Designing a nanobody against a bacterial TIGR02647 family protein

Target sequence: MVFTQALVAELEILALFNLGNAQEEGIKVHNDAAPEIVAAARRLHDKGLLSRPDGGYLTSLGLDAAEQAQNLLTILAGPR

Starting nanobody sequence: EVQLVESGGGLVQAGGSLRLSCVASGIDVRRSFIAWYRQPPGNERDWVATILFESTYYADSVKGRFTVSRDNAKNTLYLQMNSLEPEDTATYYCWDYMKEIWGQGTLVTVSS

Predicted starting complex, target first:
């Protein structure tokens, strides 16, 4: 299955960042938060997309990934 | 000036319902990452529910009884609590993962 719940959680986290200031505003996912989100943040870090296992800022690769995700969402969600 | 303000707490009989509000200022709830937490008297804060875009997540202890939702026009998150139990007694807080801020909390007391 292409759009697993796990992958969607990762994409949603990437979609949160303001791409103009991704180095100034990060995230902190407490270890007592939703297990699915804790795991998604950890997987994003393991993939080199977040600066810390519990979130942090987008890396250079993370910024590229977030740009692609947000561009796609803009195309798909926008009015015609 | 980022702020979260919880309201809607009070005293409710077991089995009853209550809806909490979390009004955001300086944050757009449509693109926010906000969760509900609660702190029972004399205990640590526990995660309750999270909303991320259209995805919702719940602690096992509240699944099927609590529903988190968002009203974009009022820039407000809601926590609908049904079938309340005395164990749900706590101060309920909003937490914004992006801004790393807590609200002041709203007290819910469930009597038996």
């Amino acid at each position: 299955m292409v759009f697993t719940q796990a992958l969607v959680a990762e994409l949603e986290i990437l979609a949160l960042f303001n791409l103009g200031n991704a180095q100034e505003e990060g995230i902190k996912v407490h270890n007592d938060a939703a297990p699915e989100i804790v795991a998604a943040a950890r997987r994003l870090h393991d993939k080199g997309l977040l600066s810390r296992p519990d979130g942090g800022y987008l890396t250079s690769l993370g910024l590229d990934a977030a740009e692609q995700a947000q561009n796609l969402l803009t195309i798909l969600a926008g009015p015609r | 000036e980022v702020q979260l303000v919880e309201s809607g707490g009070g005293l409710v009989q077991a089995g009853g319902s209550l809806r909490l509000s979390c009004v955001a200022s300086g944050i757009d709830v449509r693109r926010s990452f906000i969760a509900w937490y609660r702190q029972p008297p004399g205990n640590e804060r526990d995660w309750v529910a999270t909303i991320l875009f259209e995805s919702t997540y719940y602690a096992d202890s509240v699944k099927g009884r609590f529903t988190v939702s968002r009203d974009n026009a009022k820039n407000t998150l809601y926590l609908q609590m049904n079938s309340l139990e005395p164990e749900d007694t706590a101060t309920y807080y909003c937490w914004d993962y992006m801004k790393e801020i807590w609200g002041q909390g709203t007290l819910v007391t469930v009597s038996s």

Residues are numbered sequentially along each chain, not by an antibody scheme. The site combines helical target residues, including Glu12, Ala15, Leu16 and Ile37, with a loop running from Glu25 to Ala34. The binder's CDR1 and CDR2 mainly face the helices, while CDR3 lies along the loop. All structures and binding outcomes here are computed, not measured. Each variant is compared with the reference, the best design so far, which is initially the starting nanobody.

1. Q: Is the F33L+K99E variant predicted to bind more tightly than the reference?
A: No; predicted binding is far weaker. In the reference, the binder's Phe33 in CDR1 rests against target Leu16 and Ile37, and its Lys99 in CDR3 forms a salt bridge with target Glu25. The variant has no reliable pose. A smaller hydrophobic side chain or a charge reversal beside Glu25 could each be responsible.

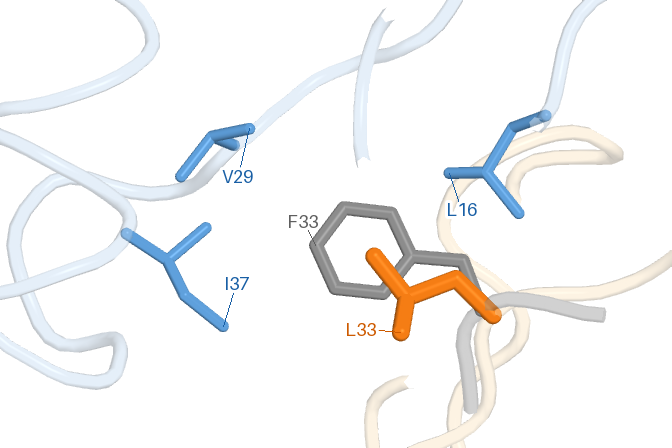
F33L overlaid on the reference pose near Leu16, Val29 and Ile37, with the old side chain gray, the new one orange and target residues blue. Dashes in these pictures mark polar contacts in a single prediction; some don't hold up in repeat predictions, and the text doesn't count them.

2. Q: Up, down or flat: predicted binding after F33M+S55H?
A: Up, by a large margin. Met33 keeps the contacts with target Leu16 and Ile37 and also reaches Ile27. In CDR2, His55 retains serine's hydrogen bond to target Glu12 and leans against that residue too. The binder's Tyr97 and Met98 gain contacts with the target loop, while its Thr50 loses Ile37. A closer fit may explain the gain, but neither substitution can be credited alone. This variant becomes the reference.

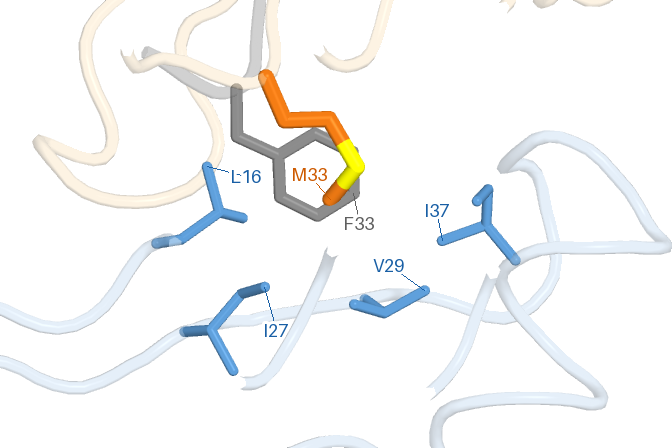
F33M beside target Leu16, Ile27, Val29 and Ile37.

3. Q: Is complex formation predicted to be favoured or disfavoured by M33Y?
A: Strongly disfavoured. Met33 nestles among target Leu16, Ile27 and Ile37, whereas the tyrosine variant cannot be placed with confidence. A rigid ring tipped with a hydroxyl probably fits this hydrophobic patch poorly.

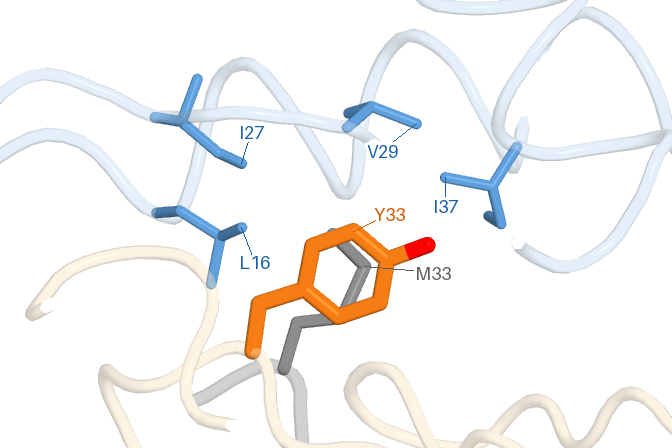
M33Y with target Leu16, Ile27, Val29 and Ile37.

4. Q: Does L52Y give tighter predicted binding than the reference?
A: No; it is predicted to be much weaker. The binder's Leu52 in CDR2 lies against target Glu12 and Leu16, and tyrosine there leaves the pose uncertain. The larger side chain may be hard to accommodate against the helix.

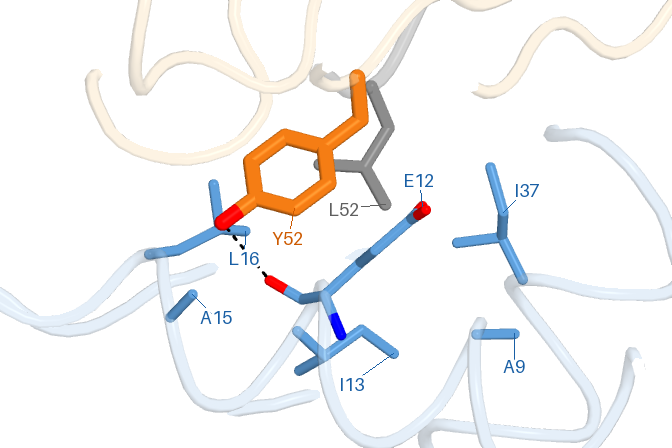
L52Y near target Glu12, Ile13, Leu16 and Ile37.

5. Q: Does modelled binding go up, go down or stay flat after L52R+Y57V?
A: Sharply down. Arginine puts a charge where Leu52 meets target Leu16, and valine removes the CDR2 ring that covers target Ala34, Glu36 and Ile37. No dependable pose emerges, and the two effects cannot be separated.

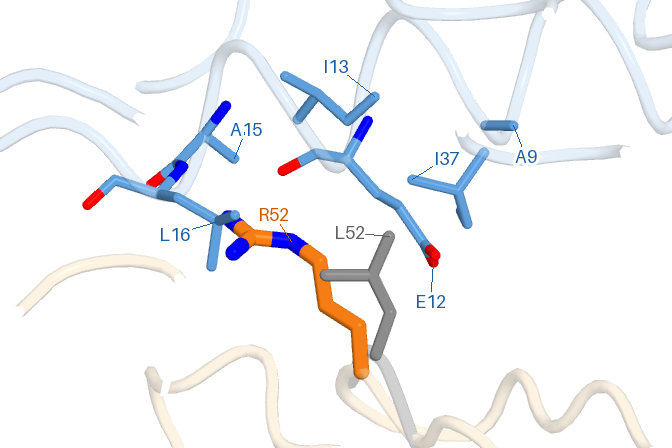
L52R overlaid on the reference pose, with target Glu12, Leu16 and Ile37.

6. Q: Is Y97W expected to favour or disfavour complex formation?
A: It is expected to disfavour it heavily. The binder's Tyr97 in CDR3 touches target Ile27 and Ala33, but with tryptophan the model finds no convincing arrangement. The double ring may be too bulky to sit along the loop.

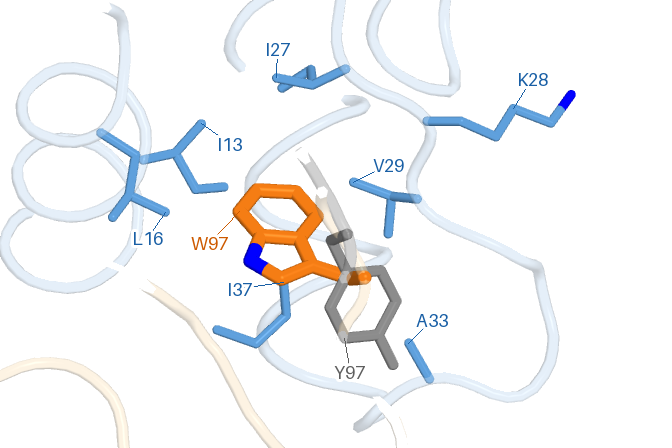
Y97W beside target Ile27, Lys28, Val29 and Ala33.

7. Q: Is the L52I+H55P variant predicted to hold the target more tightly than the reference?
A: No; predicted binding is far weaker, and the pose is unresolved. Isoleucine changes the shape of the side chain facing target Glu12 and Leu16. Proline cannot donate the hydrogen bond that His55 makes to Glu12, and it constrains the CDR2 backbone. Either could account for the loss.

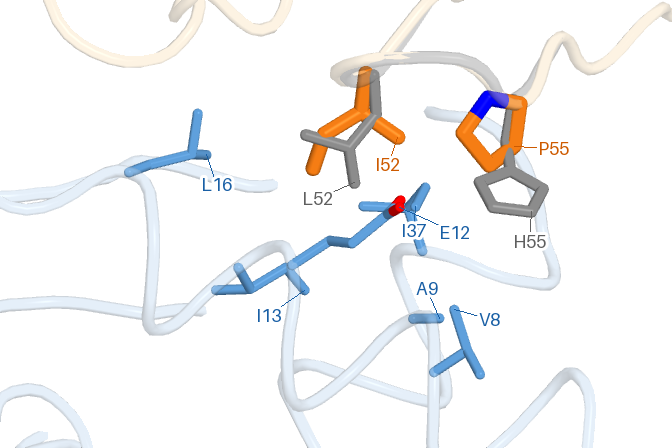
L52I+H55P overlaid on the reference pose, with target Val8, Glu12 and Leu16.

8. Q: Up, down or flat: computed binding after Y97H?
A: Up. In place of tyrosine's contacts with target Ile27 and Ala33, His97 makes a backbone-to-backbone hydrogen bond with target Lys28 and a further hydrogen bond to that residue's backbone. The binder's Trp95 also comes to rest against Lys28. The smaller, polar ring plausibly lets CDR3 pair more closely with the loop. This variant becomes the reference.

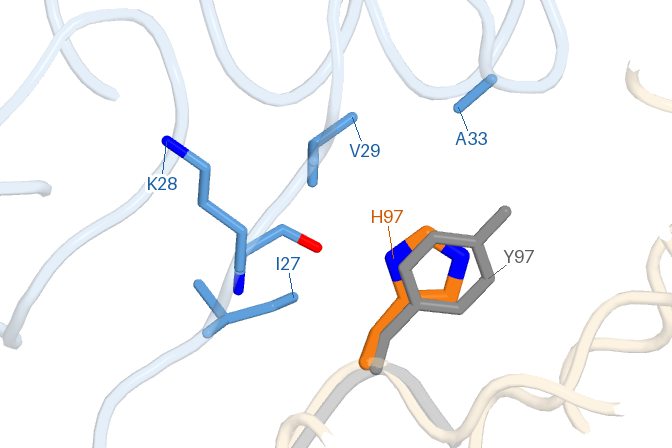
Y97H with target Ile27, Lys28, Val29 and Ala33.

9. Q: Is modelled complex formation favoured or disfavoured by M33I?
A: Neither; it is about the same. Met33 touches target Leu16 and Ile37 in the current reference, while Ile33 reaches only Leu16. The binder's Arg31 loses a hydrogen bond to target Gln70, and its Met98 loses contact with Gly26. These contacts appear dispensable here, but the reference keeps methionine.

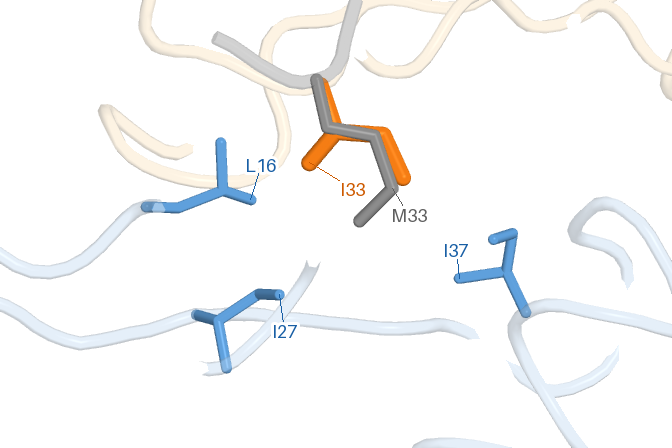
M33I near target Leu16, Ile27 and Ile37.

10. Q: Is the L52K variant expected to bind more tightly than the reference?
A: No; it is expected to bind much more weakly. Leucine's contacts with target Glu12 and Leu16 give way to an uncertain pose. Lysine might in principle pair with Glu12, but this position seems to need a compact hydrophobic group against Leu16 instead.

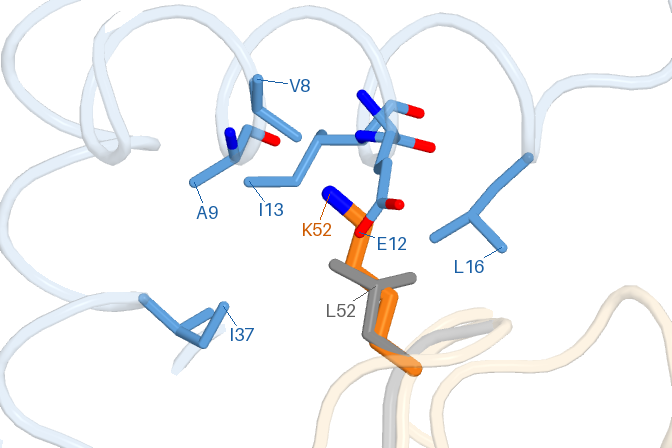
L52K overlaid on the reference pose, with target Glu12, Ile13 and Leu16.

11. Q: Does predicted binding rise, fall or stay flat after F53V?
A: It falls. The binder's Phe53 in CDR2 spans target Glu12, Ala15 and Leu16, while valine reaches only Glu12. Binder Arg31 loses hydrogen bonds to Gln70 and the Ala15 backbone, and Met33 loses Leu16, although Leu52 gains Ile13. The broad ring probably both covers the helix and steadies the neighbouring CDR1 contacts.

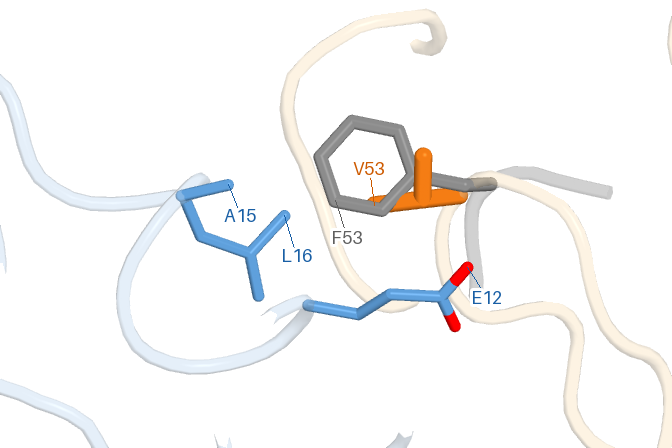
F53V beside target Glu12, Ala15 and Leu16.

12. Q: Is complex formation predicted to be favoured or disfavoured by Y57D?
A: Greatly disfavoured, with no trustworthy pose. The binder's Tyr57 lies across target Ala34, Glu36 and Ile37. Aspartate removes that broad surface and brings a negative charge near Glu36, so lost packing and repulsion may both contribute.

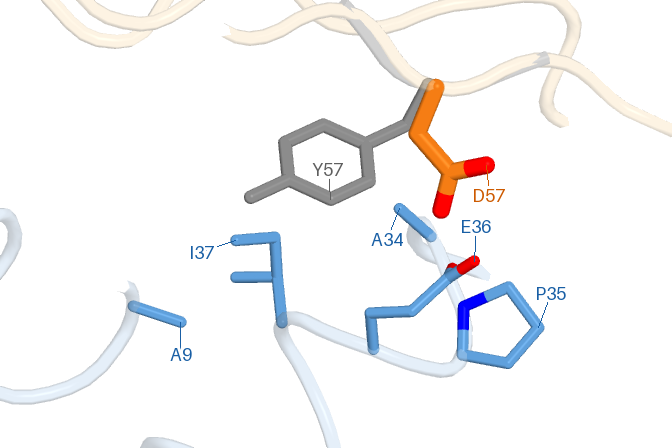
Y57D overlaid on the reference pose, with target Ala34, Glu36 and Ile37.

13. Q: With His97 now in the binder, is L52Y predicted to bind more tightly than the reference?
A: No; predicted binding is again far weaker. This time a pose is obtained, in which Tyr52 keeps target Glu12 and Leu16 and adds Ile37. The Arg31 bond to target Gln70 and the Met98 contact with target Gly26 disappear, but M33I loses those too at no clear cost. The contacts therefore do not explain so large a drop.

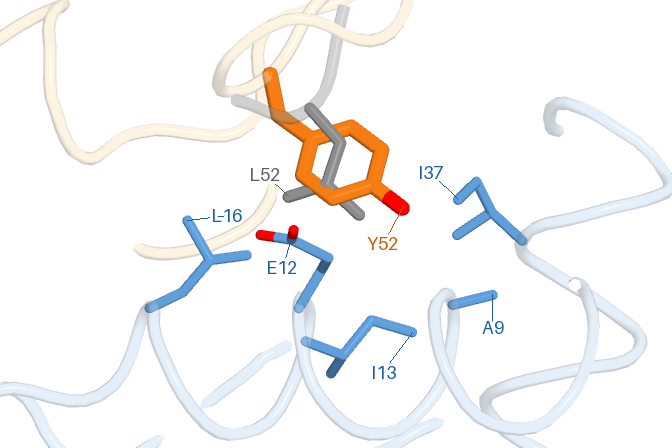
L52Y with target Ala9, Glu12, Leu16 and Ile37.

14. Q: Up, down or flat: modelled binding after Y57F?
A: Flat. Phe57 covers target Ala34, Glu36 and Ile37 just as tyrosine does, and only the contact of binder Met98 with target Gly26 is lost. The ring, rather than its hydroxyl, appears to be what matters. The reference keeps tyrosine.

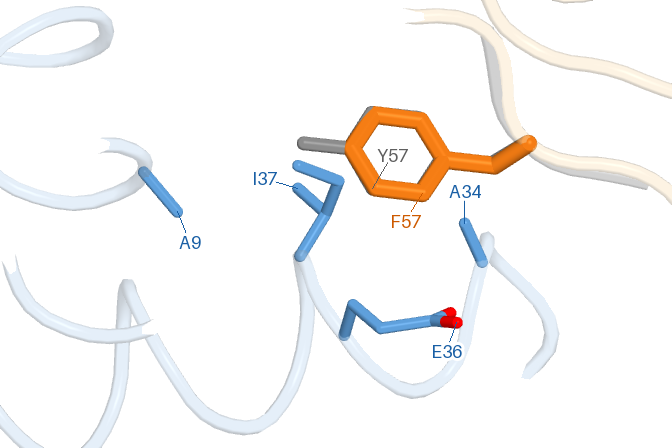
Y57F near target Ala34, Glu36 and Ile37.

15. Q: Is H55N+T56I expected to favour or disfavour complex formation?
A: Neither; the prediction is essentially unchanged. Asn55 preserves the hydrogen bond to target Glu12 without histidine's additional packing, which suggests that a smaller donor can serve. Binder position 56 makes no consistent target contact as either threonine or isoleucine. Neither substitution is carried forward.

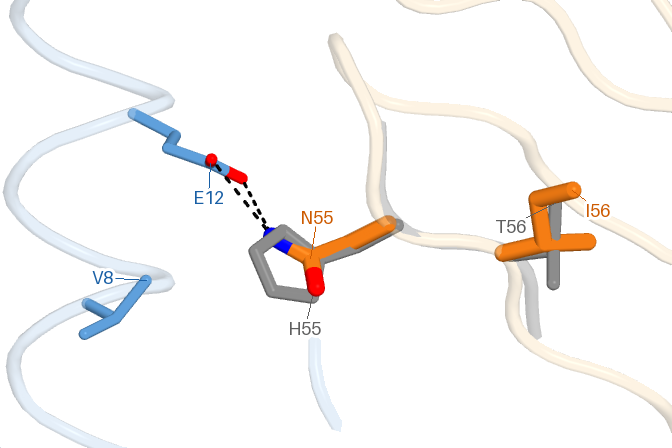
H55N+T56I beside target Val8 and Glu12.

16. Q: Is the S32V variant predicted to bind more tightly than the reference?
A: No, predicted binding is essentially unchanged. The binder's Ser32 in CDR1 only grazes target Leu16, and so does valine, so the added hydrophobic surface probably has little to engage. The reference keeps serine.

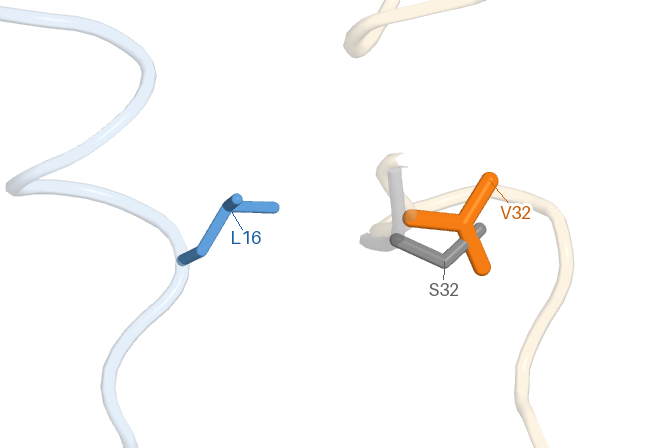
S32V next to target Leu16.

The best design overall carries F33M+S55H+Y97H. It has a confidently modelled interface and is predicted to bind far better than the starting nanobody.

Final sequence: EVQLVESGGGLVQAGGSLRLSCVASGIDVRRSMIAWYRQPPGNERDWVATILFEHTYYADSVKGRFTVSRDNAKNTLYLQMNSLEPEDTATYYCWDHMKEIWGQGTLVTVSS

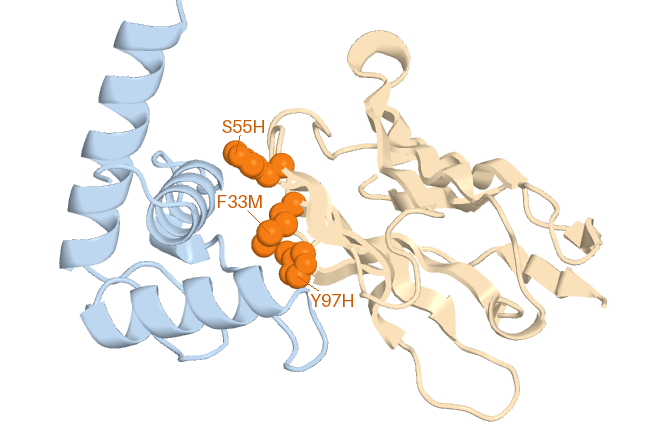
The whole final complex, with the target pale blue, the binder pale orange and the side chains that differ from the start as orange spheres.

The predictions favour hydrophobic cover around target Leu16 and Ile37, flanked by hydrogen bonds. On the binder, that means methionine or isoleucine at 33, leucine at 52, a broad ring such as phenylalanine at 53, and tyrosine or phenylalanine at 57. They also favour a hydrogen-bond donor such as histidine or asparagine at 55, facing target Glu12, and histidine at 97, bonded to the backbone of target Lys28.

Several binder residues that are never varied also support the modelled interface. Arg31 bonds to target Gln70 and the backbones of Ala15 and Phe17, while Met98 spans target Leu16, Phe17 and Glu25 to Ile27. Trp95 and Glu100 meet target Lys28. In the framework, Trp47 covers target Ala33 to Pro35, and Arg45 forms a salt bridge with target Asp32.

Binder positions 32 and 56 tolerate the substitutions tried, with no predicted gain. The predictions argue against tyrosine at 33, tyrosine or lysine at 52, valine at 53, aspartate at 57 and tryptophan at 97.